# Mutating a minibinder against Sulfurospirillum asparaginase

The binder covered a surface of Sulfurospirillum sp. asparaginase made mostly of loops and short strands, where exposed hydrophobic side chains lay among polar and charged ones. The target sequence used here may represent a single domain of the enzyme.

Target sequence: MGVALIEILITGGTIAKSYDEISGELIFDEEHLKKMILQSRVNFKPKITKLFLKDSLDMDEDDRQMIYEAVNSSSSKKIIILHGTDTMVQTASKLSTITGKRIILTGAMIPYAFKNSDALFNLGSAFGAIGTNESGVFILMNGTTFKWDEVKKDKKLGEFVKKI

Starting design, a 65-residue minibinder: SRREAFRQAREEMIALGEFSEEQLLDLVREVLGREVESFEALEREGTEEEWERAAKFLESLRRSQ

Modelled complex:
């Protein structure tokens, strides 16, 4: 029966935030994912699961274990994880022992509400990339897909780059 | 001070390569809803409310990465 082909797990990061004019800060707003999907005229219905809403530097091992368990127990073979950028590689490494699934982590540097946001681009790229049959754990950011063990976030370039 | 924290947050994000100065200025223009010629002009001519709003935003942006 209608098992979701793709599941999206929300964990937080800039991609899950909006600008709050009252506080003057970026705050978590999970409704942005639904808006991006609707705006993009997506013609399938992914299963959307909120695990938690945290910046990636605030995550601990229990949080990453929760992500692992959610991915491992999912009935979907294709998983997109919305995640903050600073520790995305750590989570990807944790998931690397899971077999038989295609797992893409992505996020954003600039919140969706801003004119120059990368959020919609990264989400759309992940939707396009999740469709192939290659199993494994990948990071997709700003136009490039990396295998989990071939990538780092370079602290001088502010980018995800190939290791070595 | 708030002004020093603002400069430090901006400089950190640029040094980490996450954003160029012009990218950060464009984001601050959206937050303030007006044209800002430069961060120096904002420091010289901005209201206290504009300063506080820009500073809070940049600190929040860095934290959100």
């Amino acid at each position: 029966m209608g098992v979701a082909l793709i599941e999206i797990l929300i964990t937080g990061g800039t991609i899950a935030k909006s600008y709050d004019e009252i506080s003057g800060e970026l705050i978590f707003d999970e409704e942005h994912l639904k808006k991006m999907i609707l705006q993009s005229r997506v013609n399938f219905k992914p299963k959307i699961t909120k695990l938690f809403l945290k910046d990636s530097l605030d995550m601990d091992e229990d949080d990453r274990q929760m992500i692992y368990e959610a991915v491992n127990s999912s009935s979907s073979k294709k998983i997109i994880i919305l995640h903050g950028t600073d520790t995305m590689v750590q989570t990807a490494s944790k998931l690397s022992t899971i077999t038989g699934k295609r797992i893409i982590l992505t996020g954003a540097m600039i919140p969706y509400a801003f004119k120059n946001s990368d959020a919609l681009f990264n989400l759309g790229s992940a939707f396009g990339a999740i469709g192939t049959n290659e199993s494994g754990v990948f990071i997709l950011m700003n136009g490039t897909t990396f295998k989990w063990d071939e990538v780092k976030k370079d602290k001088k370039l502010g980018e995800f780059v190939k290791k070595i | 001070s708030r002004r020093e924290a603002f400069r430090q947050a901006r400089e950190e994000m640029i040094a980490l390569g996450e954003f160029s100065e012009e990218q950060l200025l464009d984001l601050v223009r959206e937050v303030l809803g007006r044209e800002v010629e430069s961060f120096e002009a904002l420091e010289r001519e901005g209201t206290e409310e504009e300063w506080e709003r820009a500073a809070k935003f940049l600190e929040s942006l860095r934290r959100s990465q």

All structures and effects on binding described here came from computer prediction, and none was measured. Each variant was built on and compared with the best design so far, called the working design.

## Variant 1: p.Leu58Trp

Leu58, in the binder's fourth helix, had no steady contact with the target. Replacing it with tryptophan was predicted to boost binding, and the mutation entered the working design.

Trp58 made no steady contact either. Elsewhere, binder Lys56 gained packing on target Glu25 and binder Gln65 a hydrogen bond to target Thr85, while binder Leu16 lost a backbone bond to target Gly158. The larger ring may have acted indirectly, by adjusting how the helix sat.

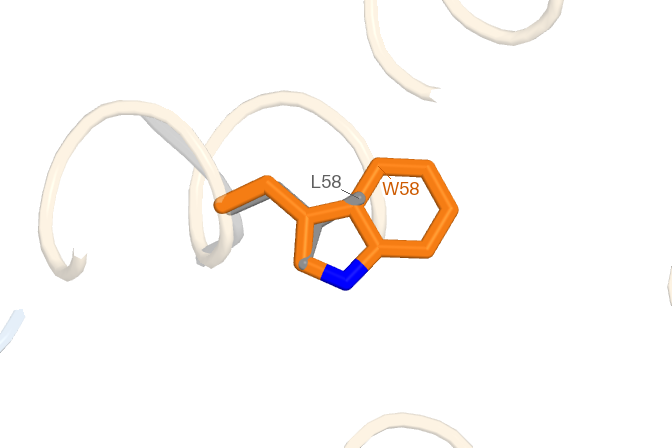
Close-up of p.Leu58Trp, with the old side chain gray and the new one orange; target residues, blue in these close-ups, are too distant to appear here. Dashes in these pictures mark polar contacts in a single prediction; only those that persist from model to model count as bonds in the text.

## Variant 2: p.Ser64Glu

Ser64, at the end of the binder's fourth helix, hydrogen-bonded to target Thr14 through its backbone and also bonded to and packed against target Lys17. Glutamate here was predicted to diminish binding sharply and was discarded.

Glu64 formed a salt bridge with Lys17 and still bonded to Thr14, but lost the backbone-to-backbone link and lay near the like charge of target Asp55. Binder Gln65 also lost bonds to target Ser56 and Thr85. The longer side chain probably unsettled the binder's tip at a cost the salt bridge could not repay.

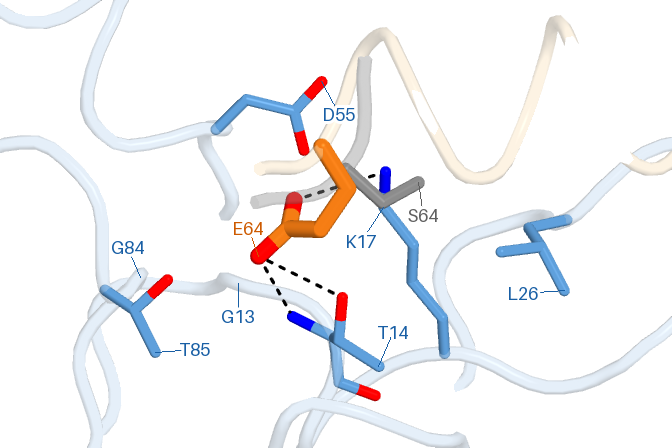
p.Ser64Glu among target residues including Thr14, Lys17, Asp55 and Thr85.

## Variant 3: p.Leu16Phe

In the binder's first helix, Leu16 only grazed target Lys155 and Lys156. With phenylalanine, predicted binding was essentially unchanged, so leucine stayed. The ring merely brushed Lys155 and apparently found little to pack against.

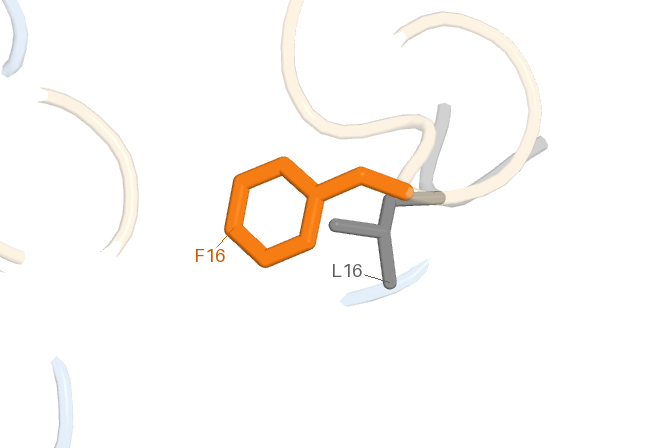
p.Leu16Phe, with no target residue near enough to draw.

## Variant 4: p.Lys56Ser and p.Gln65Ser

Binder Lys56, in the fourth helix, bonded to the backbone of target Ser23 and lay against Gly24 and Glu25. The binder's terminal Gln65 bonded through its side chain to target Thr14, Thr85 and the Met109 backbone, and packed on Met109. Its own backbone bonded to target Ser56, Thr85 and Asp86.

The two serines were predicted to diminish binding and were not kept. Binder Ser56 bonded to the backbone of target Gly24, while binder Ser65 held target Asp55 and Thr85 by backbone bonds and packed on Asp86. Serine's short reach may have mattered at the terminus, although the two effects could not be separated.

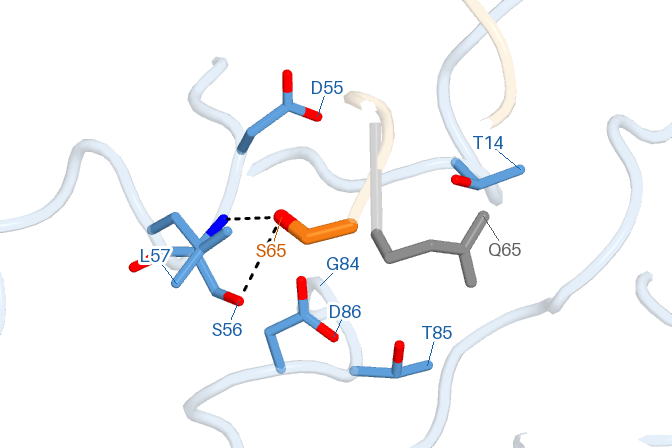
p.Gln65Ser with nearby target residues, including Thr14, Asp55, Thr85 and Asp86.

## Variant 5: p.Val31Ile and p.Ser64Pro

Val31, in the binder's second helix, packed on target Tyr19 and Phe114, and binder Ser64 held target Thr14 and Lys17. A large drop in binding was predicted for this pair, which was dropped.

Ile31 retained both aromatic partners. Pro64 only packed on target Asp55, and binder Gln65 lost bonds to target Thr14 and Ser56. Proline has neither a backbone NH nor a hydroxyl, which could explain the missing bonds at position 64, but it was not tested alone.

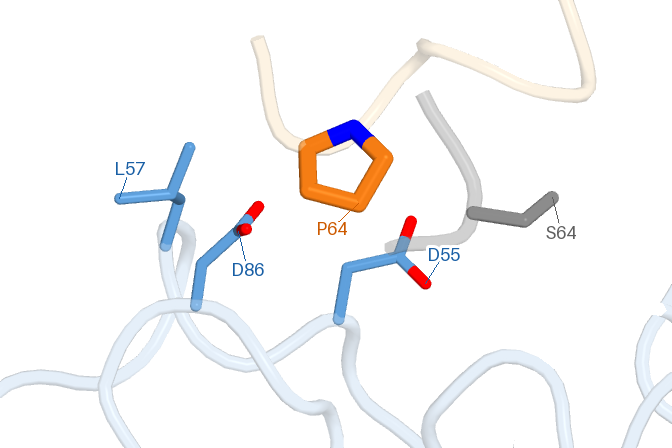
p.Ser64Pro near target Asp55, Leu57 and Asp86, with the old binder laid onto the new pose.

## Variant 6: p.Glu18Ile

Glu18, in the loop after the binder's first helix, formed a salt bridge with target Lys153 and packed on Met109, Lys155 and Gly158, while lying near the like charge of target Asp86. Isoleucine was predicted to diminish binding, so glutamate remained.

Ile18 packed only on target Leu157, and binder Phe19 lost contact with target Met109. The salt bridge and packing seemed to be worth more than relief from the nearby negative charge.

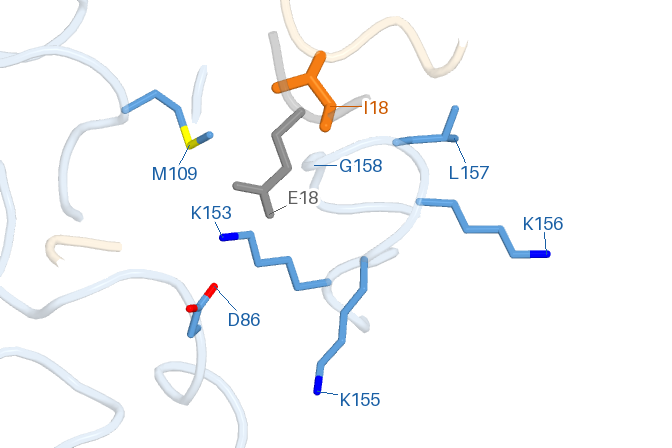
p.Glu18Ile beside target residues including Asp86, Met109, Lys153 and Leu157.

## Variant 7: p.Leu16Gln and p.Gln23Glu

Binder Leu16 skimmed target Lys155 and Lys156, and Gln23, in the binder's second helix, had no steady partner on the target. Together the mutations were predicted to boost binding, and both joined Trp58 in the working design.

Gln16 touched the lysines just as lightly, and Glu23 made no steady contact. The contacts did not explain the gain, and neither mutation could be credited alone.

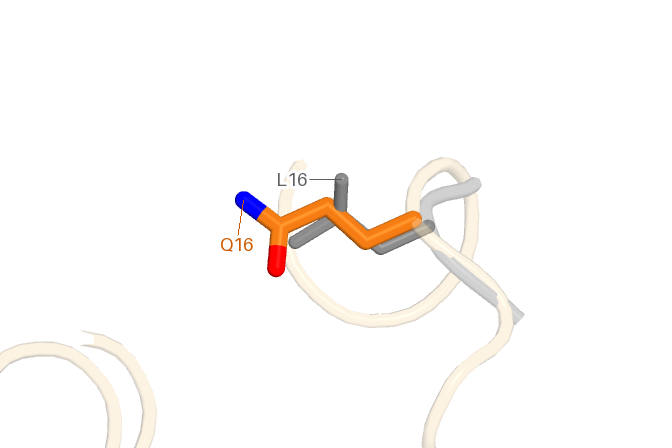
p.Leu16Gln, with no target residue within drawing distance.

## Variant 8: p.Gln16Leu and p.Ala55Arg

This variant restored leucine at binder position 16, on the fringe of target Lys155 and Lys156, and replaced Ala55, a fourth-helix residue without steady target contact. Predicted binding held about level, and neither mutation was adopted.

Leu16 again grazed the lysines and Arg55 found no steady partner, although binder Ser64 gained packing on target Thr14. Both positions were probably too peripheral to matter much.

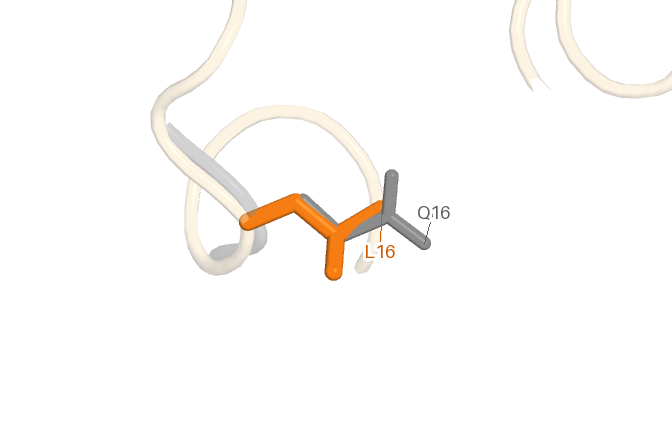
p.Gln16Leu, with no target residue close enough to show.

## Variant 9: p.Leu61Arg and p.Gln65Asn

Leu61, in the binder's fourth helix, packed on target Leu26, while binder Gln65 reached target Thr14, Thr85 and Met109 with its side chain. The pair was predicted to diminish binding greatly and was set aside.

Arg61 kept the Leu26 contact and bonded to the Met109 backbone. Asn65 instead engaged target Asp55, Ser56 and Leu57, losing the glutamine's side-chain bonds, and binder Phe19 came off Met109. Either the shorter amide or a charge beside hydrophobic residues could have been responsible.

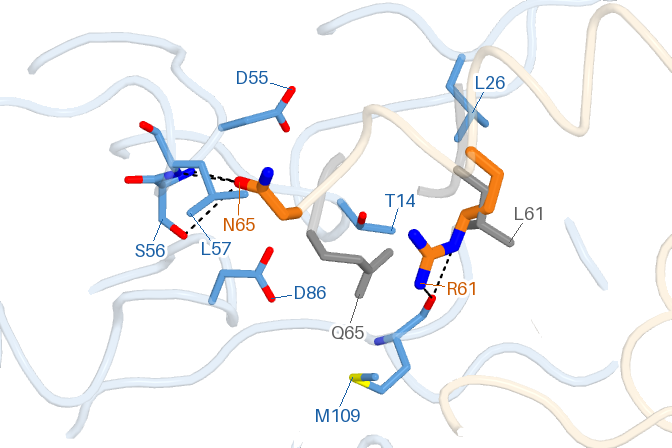
p.Gln65Asn and p.Leu61Arg with target residues including Leu26, Asp55, Ser56, Leu57 and Met109.

## Variant 10: p.Glu18Phe and p.Arg63Lys

Both original binder residues formed salt bridges, Glu18 with target Lys153 and the fourth helix's Arg63 with target Glu25. The prediction was for diminished binding, and the working design stood.

Phe18 packed on target Met109, Lys153 and Gly158 but offered no charge, and Lys63 paired with target Asp55 instead. Packing and a different ion pair apparently did not replace the two original bridges.

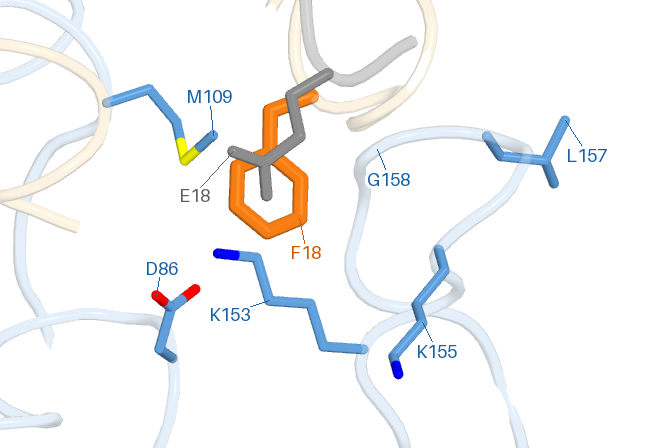
p.Glu18Phe near target Asp86, Met109, Lys153 and Gly158.

## Variant 11: p.Ala55Arg

Binder Ala55, which lacked steady target contact, was now changed alone. Arginine made no appreciable difference to predicted binding and was not retained. It gained no steady partner, and neighboring binder Lys56 lost its packing on target Glu25, seemingly at little cost.

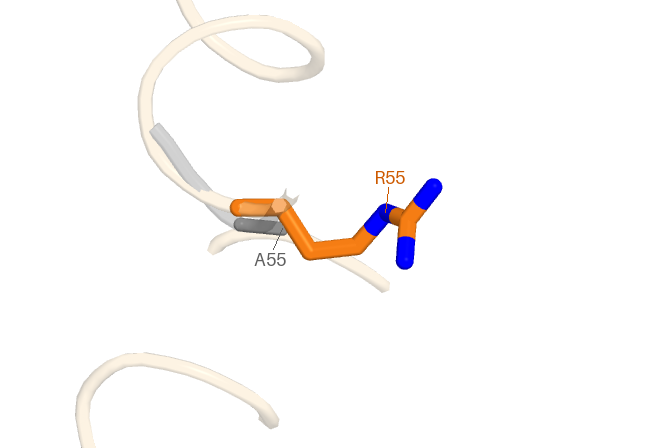
p.Ala55Arg, with no target residue in range.

## Variant 12: p.Ile14Leu

Ile14, in the binder's first helix, did not steadily touch the target. Leucine left predicted binding about where it was, and isoleucine stayed. Leu14 also lacked steady contact, as expected for a conservative swap outside the interface.

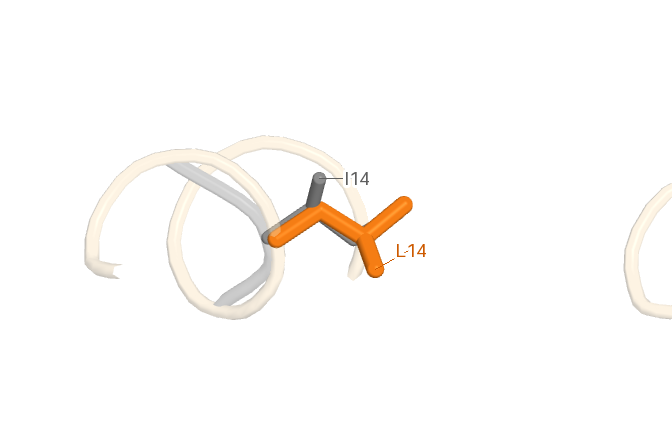
p.Ile14Leu, too far from the target for any of its residues to be drawn.

## Variant 13: p.Glu18Ser and p.Arg63His

These mutations replaced binder Glu18 and Arg63, the salt-bridge partners of target Lys153 and Glu25. They were predicted to diminish binding and were not carried forward.

Ser18 only brushed target Met109, Lys155 and Gly158, and His63 scarcely reached target Asp55. Shorter, largely uncharged side chains probably could not sustain either bridge, though each one's share of the loss was unknown.

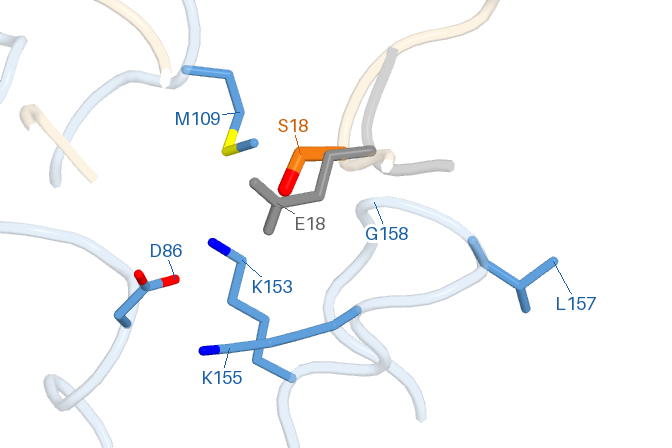
p.Glu18Ser alongside target Met109, Lys153, Lys155 and Gly158.

## Variant 14: p.Leu27Arg and p.Arg53Tyr

Leu27, in the binder's second helix, packed on target Ile110 and Phe114. Arg53, in its fourth helix, hydrogen-bonded to target Tyr19 and the Glu21 backbone. Predicted binding diminished steeply, and the pair was rejected.

The variant could not be placed reliably on the target, so its contacts were unknown. Putting a charge on a hydrophobic patch and removing arginine's hydrogen bonds were both plausible causes.

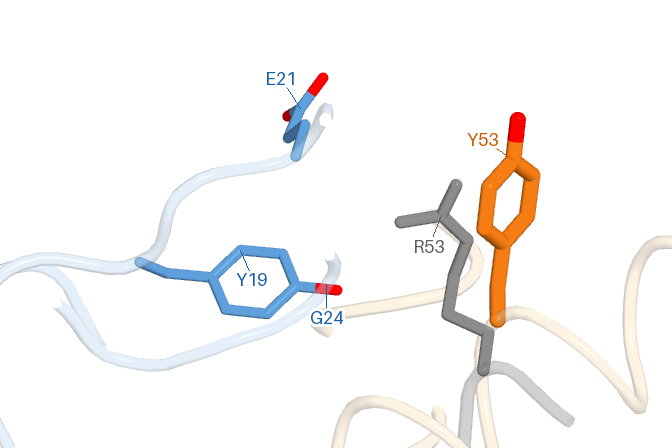
p.Arg53Tyr near target Tyr19, Glu21 and Gly24, with the variant laid onto the earlier design's pose.

## Variant 15: p.Gln16Asp and p.Lys56Val

Binder Gln16 lay at the edge of target Lys155 and Lys156, and binder Lys56 bonded to the target's Ser23 backbone and packed on Glu25. The pair was predicted to be roughly neutral for binding and was not taken up.

Asp16 formed no salt bridge with the lysines, and Val56 packed on target Gly24. The bond to Ser23 therefore appeared dispensable.

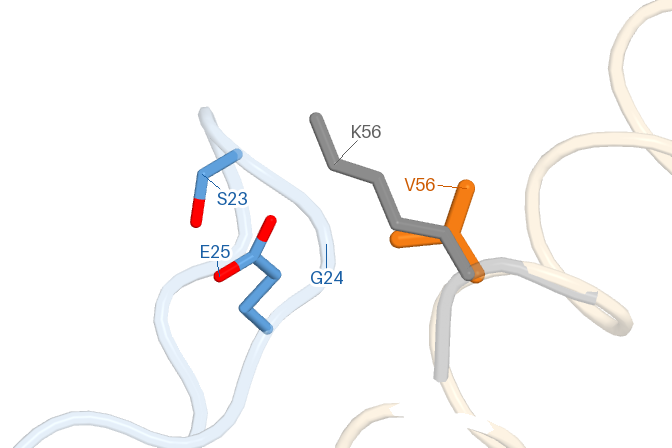
p.Lys56Val next to target Ser23, Gly24 and Glu25.

## Variant 16: p.Lys56Arg

Binder Lys56, in contact with target Ser23 and Glu25, was replaced by arginine. Little change in binding was predicted, so lysine remained. Arg56 packed on target Gly24 and Glu25 without the Ser23 bond, again suggesting a tolerant position.

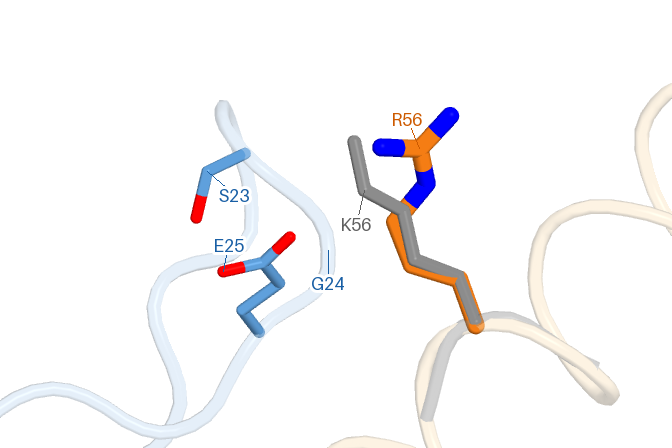
p.Lys56Arg beside target Ser23, Gly24 and Glu25.

## Variant 17: p.Val31Tyr

Binder Val31 rested against the rings of target Tyr19 and Phe114. Tyrosine was predicted to diminish binding and was not kept.

Tyr31 touched the same rings. Binder Ser64 gained bonds to target Thr14, but binder Asp26 lost its bond to target Asn116, and binder Lys56 lost hold of target Ser23 and Glu25. The added bulk may have nudged the binder out of its fit.

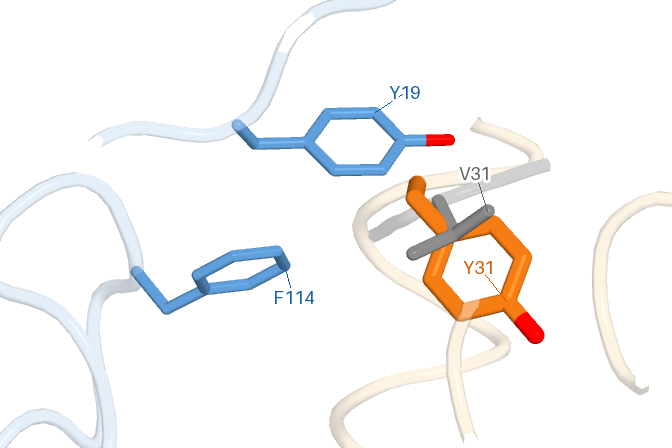
p.Val31Tyr against target Tyr19 and Phe114.

## Variant 18: p.Gln65Tyr

The side chain of binder Gln65 bonded to target Thr14, Thr85 and the Met109 backbone. With tyrosine alone changed, binding was predicted to diminish severely, and glutamine stayed.

Tyr65 preserved the backbone bonds and packing on Met109 but made none of those side-chain bonds. Binder Glu18 also lost its contacts with target Met109, Lys153 and Lys155. Like serine and asparagine, tyrosine apparently could not reproduce an amide that donated and accepted hydrogen bonds at glutamine's reach.

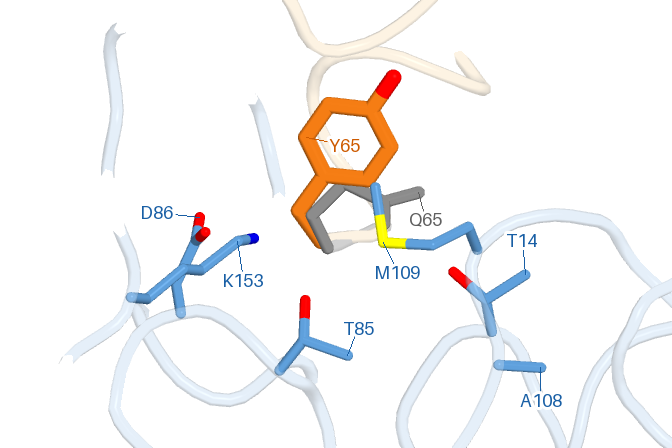
p.Gln65Tyr among target residues including Thr14, Thr85, Asp86, Met109 and Lys153.

## Variant 19: p.Glu18Asp and p.Leu61Tyr

Binder Glu18 bridged to target Lys153 and packed on Met109, Lys155 and Gly158, while binder Leu61 packed on target Leu26. This combination was predicted to diminish binding substantially and was discarded.

Asp18 kept the charge but only the Met109 contact, presumably being too short for the bridge. Tyr61 packed on Leu26 and Met109 and bonded to the Met109 backbone, while binder Phe19 lost its packing there and binder Gln65 its bond. Crowding may have added to the loss, but neither mutation was isolated.

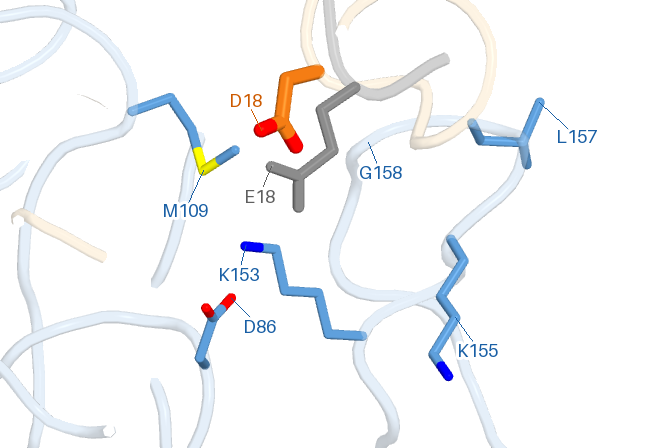
p.Glu18Asp near target Asp86, Met109, Lys153 and Lys155.

## The final design

The best design carried p.Leu16Gln, p.Gln23Glu and p.Leu58Trp. It was predicted to bind far better than the starting design, with a confidently modelled interface, although none of the three new residues made a firm target contact.

Final sequence: SRREAFRQAREEMIAQGEFSEEELLDLVREVLGREVESFEALEREGTEEEWERAAKFWESLRRSQ

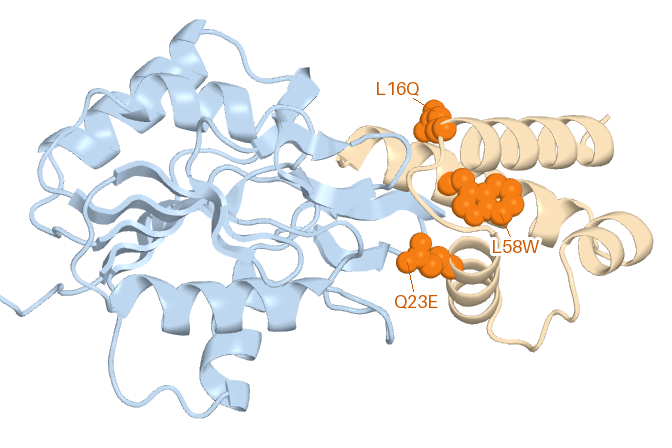
The final complex, with the target pale blue, the binder pale orange and side chains that differ from the start as orange spheres.

## What the predictions favored

The predictions favored a precise polar fit at the binder's tip: a small serine at 64 for target Thr14 and Lys17, and glutamine at 65 for target Thr14, Thr85 and Met109. They also favored glutamate at binder position 18, with the charge and length to reach target Lys153. Binder Arg53 and Arg63 supplied polar links to target Tyr19 and Glu25, though they were changed only in pairs.

Binder Phe19, Leu27, Val31, Phe57 and Leu61 provided the modelled hydrophobic packing on target Tyr19, Leu26, Met109, Ile110 and Phe114. Compact valine was preferred to tyrosine at 31, while the evidence for 27 and 61 came from double mutations, and 19 and 57 were untested. Binder positions 14, 16, 55 and 56 appeared tolerant.

The changes to avoid, by these predictions, were glutamate or proline at 64, replacements of Gln65 or Glu18, and extra bulk or charge in the hydrophobic patch. Both predicted gains came from mutations outside the main contacts that left those anchors in place.